Nanobody against a bacterial SprA-related family protein: mutation notes

The target is a SprA-related family protein from Bacteria, and the sequence modelled here may be only one domain of it. The binder is a nanobody of 124 residues. Both chains are numbered sequentially from their first residue, so the nanobody numbers do not follow an antibody numbering scheme.

Target sequence: MKIVLNAIGGNSYTVTSAPLDNKKTENIITDPKIQQEISKLQATDSKVRAHEMAHQAAGGGFAGAPSYTTVKGPDGKEYAVGGEVPIKIVKGKTPDETIKNMRQIKAAALAPADPSPQDLKVAQTADLIASKAEQEKNQQNSNDTQTTHKIDFYA

Starting nanobody: QVKLEESGGGSVQTGGSLRLTCAASGRTSSIKAMGWFRQAPGKEREFVSGILWKEGITGYADSVKGRFTISRDNAKNTVDLQMNSLKPEDTAIYYCAASSSYSIGKSEEYYEYWGQGTQVTVSS

Modelled complex:
């Protein structure tokens, strides 16, 4: 409301004739309670994005793009309040490749400081698959005893 | 562990309202997020709404924004879903879910604890 001049114009419902949305947004943003809400959203957004970026950084080709759950704050901006990175569980062509893949998948799943229950499930699955591949490797090595010395000489 | 029990389901006419309550008991100190999912006959279970337990920050599926409100009561260890302007498409079994993760996930795999579900039926 304008200073003295708008008070002279006194209307019974001047609130409904408020200016453009920008002025409402500006008033909301200066309210200390609204600023506290924005600060909470900003802190949560940073934490969620850092969590998902840790998955991506550790995941190599096994981590996909992050997907975020967002909410619009009172300032009109979008804030992440949840997120997930799909982590593919992919066996290799050999037991050795499978073990290597599962180690990276596990590292990607456990990369954040505070892994989710879904992350822990992915890590557990990777461990089980790596264990089975280790068993297959031992059986394969037993069957291929005549080739091991040739490979060693060239490596 | 954590036990979740839903209540408040029932039948209402289109345009009506219902309030669902989920009570958490057991080792509830590990809960960081809670939410509601629903499953209509013959369909996949889908995210409805979630809340970060400590912060009180909420999220909603687009189909329910403006009609549903999630809230929590930390002292009672309850989460409520106030459902207004109900439509026949809202007919489903509604499940309460809880996670030890600091995040509102839309995927049901994000949640490690689940209630038994409560039926909501919206008639034309």
């Amino acid at each position: 409301m304008k200073i003295v001049l708008n008070a002279i114009g006194g209307n019974s419902y001047t609130v409904t004739s408020a200016p453009l949305d920008n002025k409402k947004t500006e008033n909301i943003i200066t309210d200390p309670k609204i600023q506290q809400e924005i600060s909470k959203l900003q802190a949560t957004d940073s934490k969620v994005r850092a969590h998902e970026m840790a998955h991506q950084a550790a995941g190599g080709g096994f981590a996909g793009a992050p997907s975020y759950t967002t909410v619009k704050g009172p300032d009109g901006k979008e804030y992440a309040v949840g997120g997930e990175v799909p982590i593919k569980i992919v066996k290799g062509k050999t037991p050795d490749e499978t073990i290597k893949n599962m180690r990276q998948i596990k590292a990607a799943a456990l990369a954040p400081a505070d892994p989710s229950p879904q992350d822990l499930k992915v890590a557990q699955t990777a461990d089980l698959i790596a264990s089975k591949a280790e068993q297959e490797k031992n059986q394969q090595n037993s069957n291929d005893t005549q080739t091991t010395h040739k490979i060693d000489f060239y490596a | 562990q954590v036990k979740l029990e839903e209540s408040g389901g029932g039948s209402v006419q289109t345009g009506g309202s219902l309030r669902l309550t989920c009570a958490a008991s057991g080792r509830t100190s590990s809960i960081k997020a809670m939410g509601w999912f629903r499953q209509a006959p013959g369909k996949e279970r889908e995210f409805v709404s979630g809340i970060l337990w400590k912060e009180g920050i909420t999220g909603y599926a687009d189909s329910v924004k403006g009609r549903f409100t999630i809230s929590r009561d930390n002292a009672k260890n309850t989460v409520d879903l106030q459902m207004n302007s109900l439509k026949p498409e809202d007919t489903a079994i509604y499940y309460c879910a809880a996670s030890s993760s600091y995040s509102i996930g839309k995927s049901e795999e994000y949640y490690e604890y689940w209630g038994q579900g409560t039926q909501v039926t919206v008639s034309s």

All structures and effects described here are computed from models and not measured, so whether any of these designs really binds is unknown.

In the starting model, the nanobody uses CDR2 and a long CDR3. From CDR2, Ile57 lies against Lys40, Leu41, Thr44 and Val81 of the target. In CDR3, Ile104 is the central residue: its backbone hydrogen-bonds to Thr69 and to the backbone of Val81, while its side chain rests on Val81. The side chains of Ser103 and Tyr110 each hydrogen-bond to the backbone of target Gly83, and Tyr110 also touches Glu84. Around them, binder Tyr102 meets Lys47, Lys106 meets Thr69, and Glu112 meets Pro117. Each mutant below is compared with the parent sequence, meaning the best design up to that point.

The first mutant is Lys54Ile + Lys106Gly + Glu109Asp. In the parent sequence, Lys54 in CDR2 has no lasting contact with the target, Lys106 in CDR3 lies on Thr69, and Glu109 in CDR3 only grazes Gln118. Predicted binding is greatly reduced, and the parent sequence stays as it is. The model no longer settles on a reliable binding arrangement, so there are no new contacts to read. Glycine does remove the side chain that covers Thr69, which may contribute, but the three mutations are not separated.

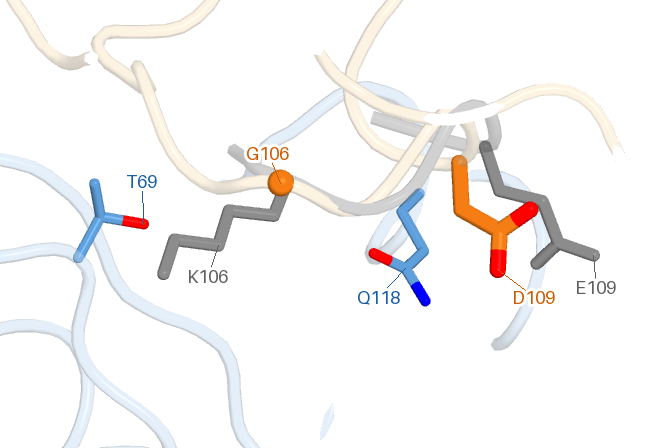
Close-up of Glu109Asp and Lys106Gly laid onto the earlier design's pose, with target residues Thr69 and Gln118; old side chains are gray, new ones orange and the target's residues blue. In every panel, a dashed line is a polar contact in that particular model; some don't hold up in repeat predictions, and the text doesn't count them.

The next mutant, Ile104Glu, changes the central CDR3 residue, whose side chain rests on Val81 and whose backbone bonds to Thr69 and Val81. By the model, this mutant is far less likely to bind, and it is not kept. Again no dependable pose emerges. The probable reason is that a charged side chain is a poor substitute for a greasy one beside a valine.

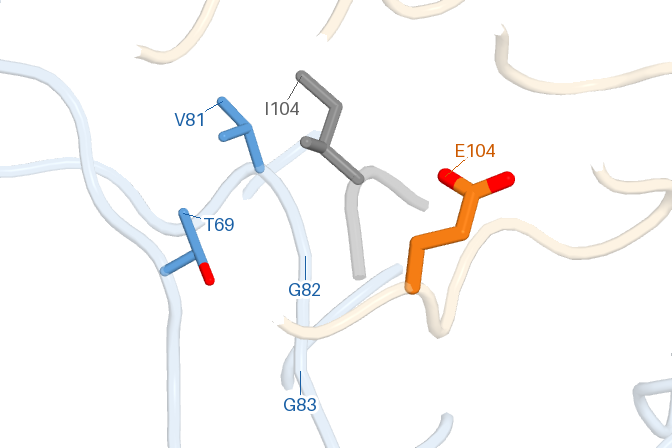
Close-up of Ile104Glu with target residues Thr69, Val81, Gly82 and Gly83.

Glu55Asp shortens an acidic side chain in CDR2 that lightly touches Lys40 and Thr44. Predicted affinity is higher, and Asp55 enters the parent sequence. The new residue makes the same light contacts as the old one, so the contacts do not explain the gain. Both side chains carry a negative charge, which suits a position near Lys40.

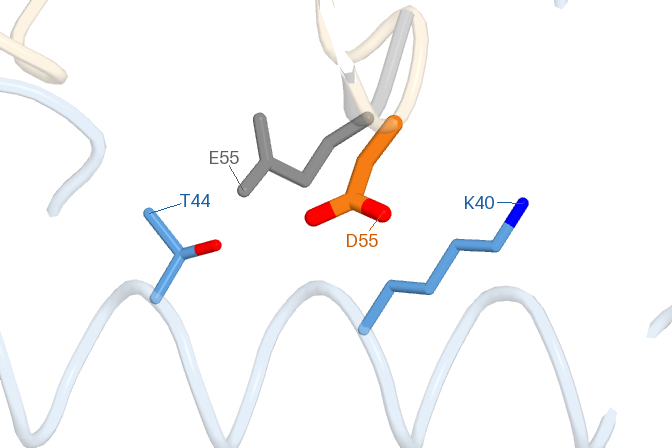
Close-up of Glu55Asp with target residues Lys40 and Thr44.

Ser103Tyr replaces a small CDR3 residue whose side chain hydrogen-bonds to the backbone of Gly83. Predicted binding is essentially unchanged, so the parent sequence keeps Ser103. The nanobody takes a different pose, in which Tyr103 lies against Thr44 and Val48 and the bond to Gly83 is gone. Tyrosine is much bulkier than serine, which may be why the arrangement shifts; the new contacts seem to make up for the lost one.

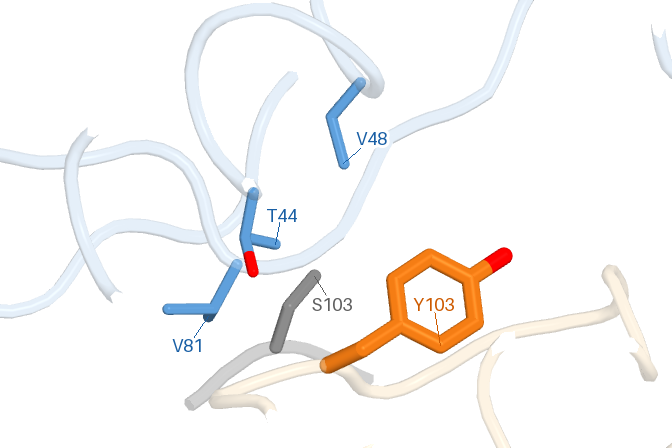
Close-up of Ser103Tyr, with the old binder laid onto the new pose, and target residues Thr44, Val48 and Val81.

Ser101Tyr also swaps a CDR3 serine for tyrosine, this time at a residue that touches only Ser116 of the target. This mutation is predicted to stabilize the complex, and Tyr101 is carried forward. The new side chain hydrogen-bonds to His51 and lies against His51, Ser116 and Pro117, while Ile57 loses its contact with Thr44. A large aromatic ring that can also hydrogen-bond probably covers this patch better than serine does.

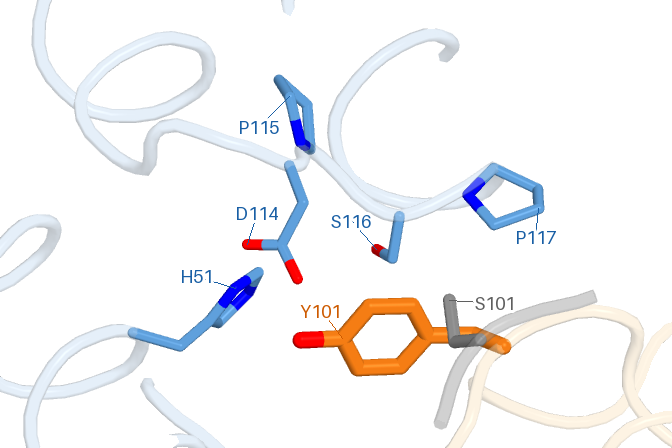
Close-up of Ser101Tyr with target residues His51, Asp114, Pro115, Ser116 and Pro117.

Ile104Val returns to the central residue with a milder change. In the current parent sequence, the Ile104 side chain touches both Thr69 and Val81, and its backbone bonds to the same two residues. Predicted binding is reduced, and Ile104 stays. Val104 keeps every one of those contacts, so the list alone does not account for the loss. Valine is slightly smaller, and it may simply fill the space less well.

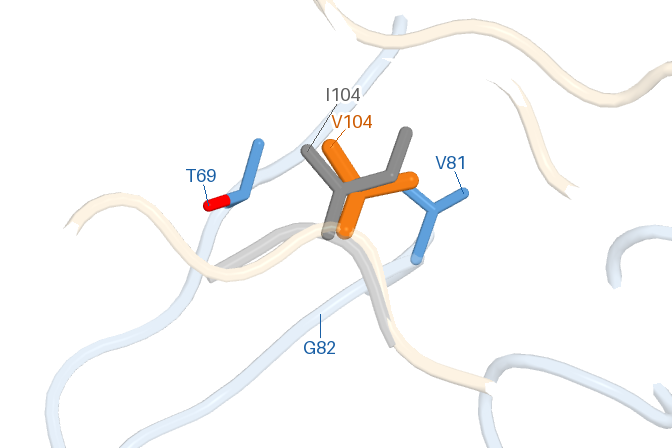
Close-up of Ile104Val with target residues Thr69, Val81 and Gly82.

The next mutant is Asp55Gly + Tyr102Lys. Asp55 now lies against Lys40, and Tyr102 makes slight contact with Thr44 and Lys47. The pair is predicted to destabilize the complex severely, and neither mutation is kept. The model gives no trustworthy pose. Glycine removes a negative charge near Lys40, and Lys102 brings a positive charge towards Lys47; either could hurt, but the pair does not show which one does.

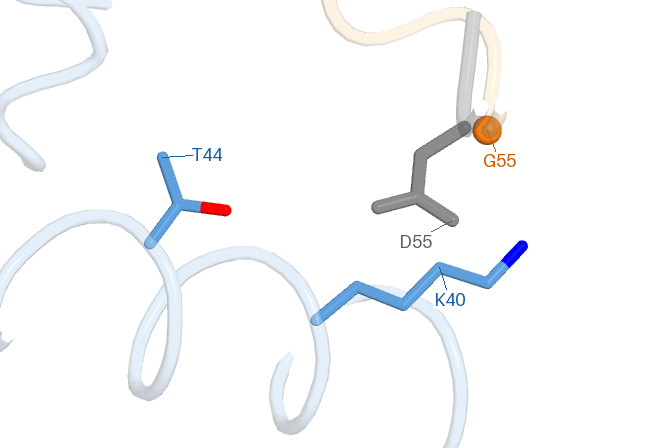
Close-up of Asp55Gly with target residues Lys40 and Thr44.

Glu112Leu tests an acidic CDR3 residue that sits against Pro117. By the model, the mutant is much less likely to bind, and Glu112 remains. Leu112 still touches Pro117, so the visible contact does not explain the drop. Loss of the negative charge is one possible cause.

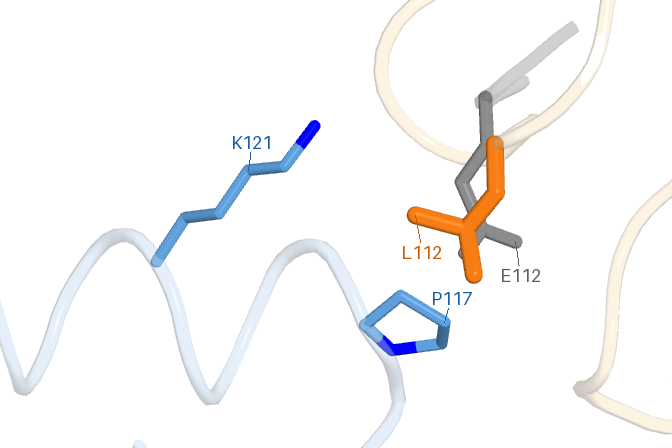
Close-up of Glu112Leu with target residues Pro117 and Lys121.

Leu52Ile + Thr58Ile + Glu112Phe changes two CDR2 residues and, once more, position 112. Leu52 lightly touches Thr44 and Val81, Thr58 lightly touches Val71 and Val81, and Glu112 sits on Pro117. Predicted affinity is far lower, and the parent sequence is unchanged. No reliable pose results. Glu112Phe again removes the acidic group, as Glu112Leu does, but its share of the loss cannot be separated from that of the two isoleucines.

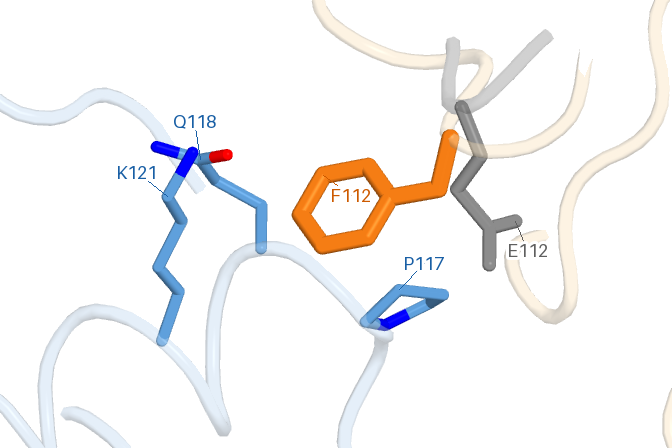
Close-up of Glu112Phe with target residues Pro117, Gln118 and Lys121.

Tyr110Lys replaces a CDR3 aromatic residue that, in the current parent sequence, lies against Glu84 and Gln118. Predicted binding is improved, and Lys110 joins the parent sequence. Its side chain hydrogen-bonds to the backbone of Ala155, the last residue of the modelled target, and rests against it. A long, positively charged side chain probably suits the chain end. If the full protein continues beyond Ala155, this contact may not carry over.

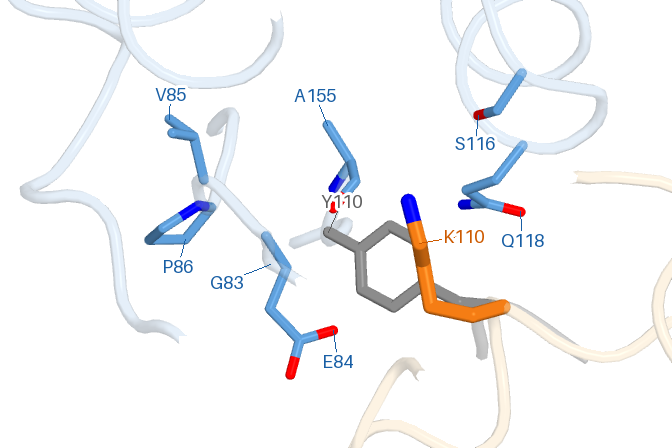
Close-up of Tyr110Lys with target residues Gly83, Glu84, Val85, Pro86, Ser116, Gln118 and Ala155.

Thr58Pro + Ser100Asp pairs a CDR2 mutation with a CDR3 one. Thr58 grazes Val71 and Val81, and Ser100 grazes Pro117. The double mutant is more likely to bind, by the model, and both mutations are carried forward. Pro58 and Asp100 make the same slight contacts as the residues they replace. The contacts therefore give no reason for the gain, and it cannot be assigned to either mutation.

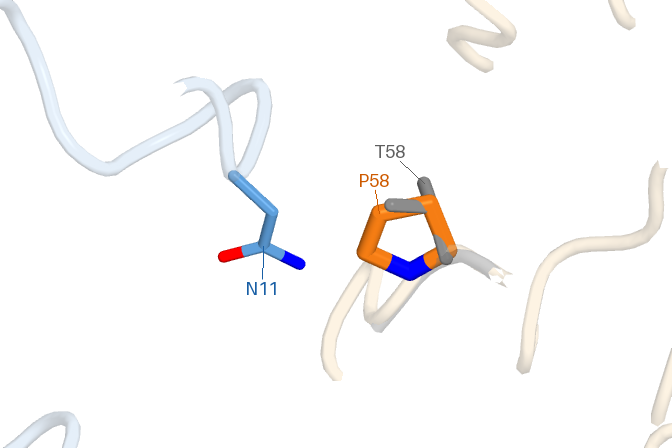
Close-up of Thr58Pro with target residue Asn11.

Tyr101Lys alters the tyrosine introduced earlier, which now hydrogen-bonds to His51 and Asp114 and lies against both of them, Ser116 and Pro117. Predicted binding is greatly reduced, and Tyr101 stays. Lys101 touches only Ser116. Tyr102 gains a hydrogen bond and a closer contact with Thr44, but this does not compensate. Losing the broad aromatic surface is the likely problem.

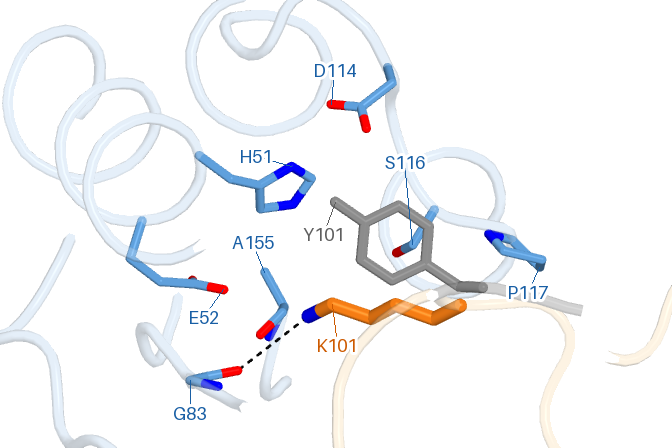
Close-up of Tyr101Lys with target residues His51, Glu52, Gly83, Asp114, Ser116, Pro117 and Ala155.

Tyr101Arg places the other long basic side chain at the same position, against the same parent contacts with His51, Asp114, Ser116 and Pro117. It is predicted to destabilize the complex strongly, and is not kept. Arg101, too, is left with Ser116 alone. A positive charge might be expected to suit Asp114, yet no such contact forms, so the missing aromatic ring again seems the simplest explanation.

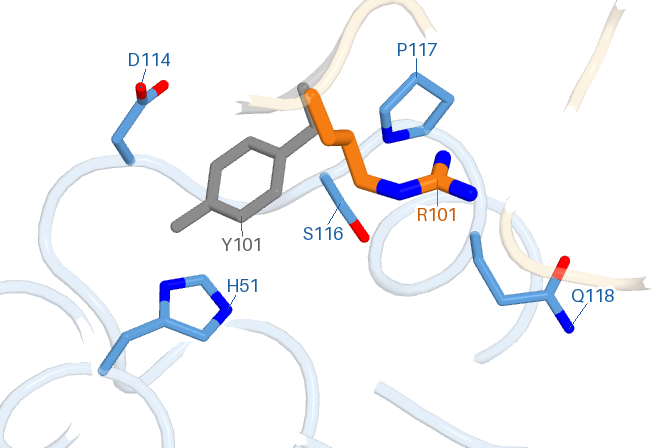
Close-up of Tyr101Arg with target residues His51, Asp114, Ser116, Pro117 and Gln118.

Tyr102Glu + Ile104Gly + Lys106Thr changes three CDR3 residues together. Tyr102 slightly touches Thr44 and Lys47. Ile104 holds its usual place on Thr69 and Val81, with its backbone bonds to both. Lys106 lies on Thr69, and its backbone hydrogen-bonds to Glu84. Predicted affinity is far lower, and the parent sequence is retained. The model finds no convincing pose. Glycine strips away the whole Ile104 side chain, a plausible cause given the losses with Ile104Glu and Ile104Val, though the other two mutations may also matter.

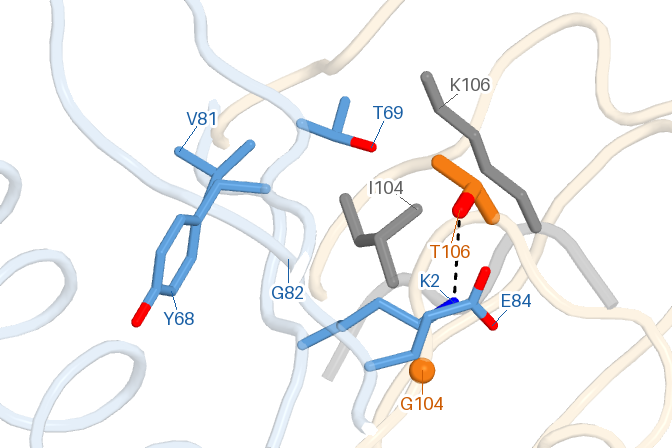
Close-up of Ile104Gly and Lys106Thr with target residues Lys2, Tyr68, Thr69, Val81, Gly82 and Glu84.

Ser103Glu revisits the serine whose side chain bonds to the backbone of Gly83. By the model, this mutant is far less likely to bind, and Ser103 stays. Glu103 keeps the bond to Gly83 and adds contact with Gly82, while Lys110 gains a bond to the Gly83 backbone. However, Glu103 comes close to the target's Glu52, and like charges repel, which probably costs more than the new contacts return. Contacts of Ile57 with Val81 and Ile104 with Thr69 are lost, as is the Lys106 backbone bond to Glu84.

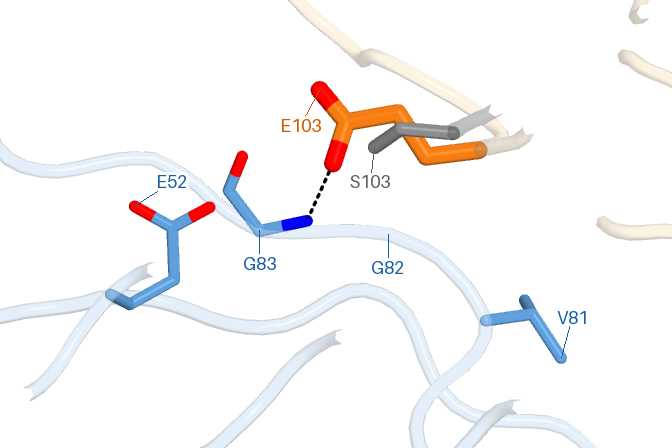
Close-up of Ser103Glu with target residues Glu52, Val81, Gly82 and Gly83.

Ile57Phe + Asp100Thr + Tyr101Phe spans both loops. Ile57 lies on Leu41 and Val81, Asp100 grazes Pro117, and Tyr101 has its hydrogen bonds to His51 and Asp114 along with its wider contacts. Predicted binding is improved, and all three mutations enter the parent sequence. Phe57 now also covers Lys40, Thr100 still grazes Pro117, and Phe101 stays against His51, Asp114 and Ser116 without the hydrogen bonds. Pro58 gains contact with Val71, while the Lys106 backbone bond to Glu84 is lost. The larger ring at 57 may help by covering more surface, but the three effects are not separated.

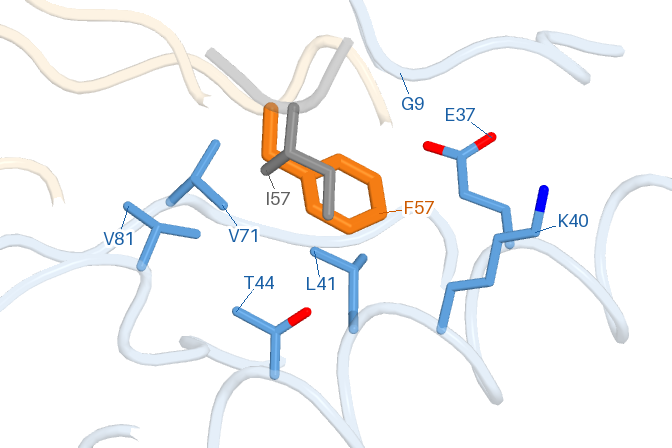
Close-up of Ile57Phe with target residues Gly9, Glu37, Lys40, Leu41, Thr44, Val71 and Val81.

This last mutant is the best design overall, and its predicted binding is far better than that of the starting nanobody. It differs from the start by Glu55Asp, Ile57Phe, Thr58Pro, Ser100Thr, Ser101Phe and Tyr110Lys. In its model, Asp55 forms a salt bridge with Lys40.

Final nanobody: QVKLEESGGGSVQTGGSLRLTCAASGRTSSIKAMGWFRQAPGKEREFVSGILWKDGFPGYADSVKGRFTISRDNAKNTVDLQMNSLKPEDTAIYYCAASTFYSIGKSEEKYEYWGQGTQVTVSS

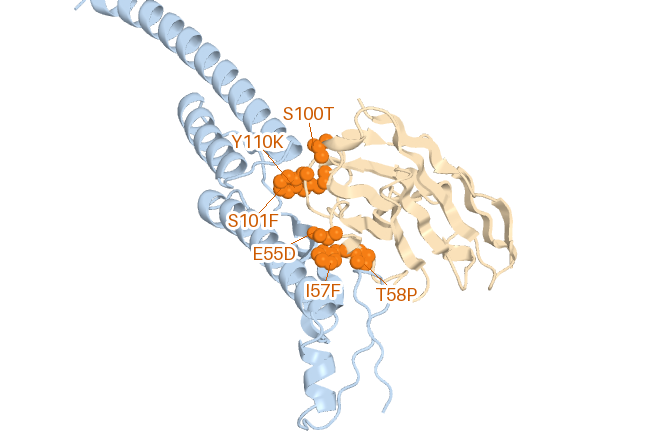
The whole final complex, with the target in pale blue, the binder in pale orange and the side chains that differ from the start as orange spheres.

Taken together, the predictions favor a binder that places a greasy side chain from CDR3 on Thr69 and Val81. Ile104 does this best: valine is worse, glutamate is much worse, and glycine appears only in a failed combination. Position 101 favors a large aromatic residue against His51, Asp114 and Ser116. Tyrosine improves on serine, and lysine and arginine both fail. Phenylalanine is also accepted, though only tested alongside other mutations, so the value of tyrosine's hydrogen bonds stays open.

Position 103 favors a small polar residue that reaches the Gly83 backbone. Tyrosine there brings no gain and shifts the pose, and an acidic residue near Glu52 is best avoided. Glu112 is best left alone, since leucine is much worse and phenylalanine fails in company. At 55, a short acidic side chain near Lys40 is favored, and at 110, lysine is preferred to tyrosine.

Phe57, Pro58 and Thr100 belong to the best design, but their separate worth is unproven. Positions 52, 54, 102, 106 and 109 change only within failed combinations, so the predictions give no clear verdict on them, and keeping the original residues is the cautious choice.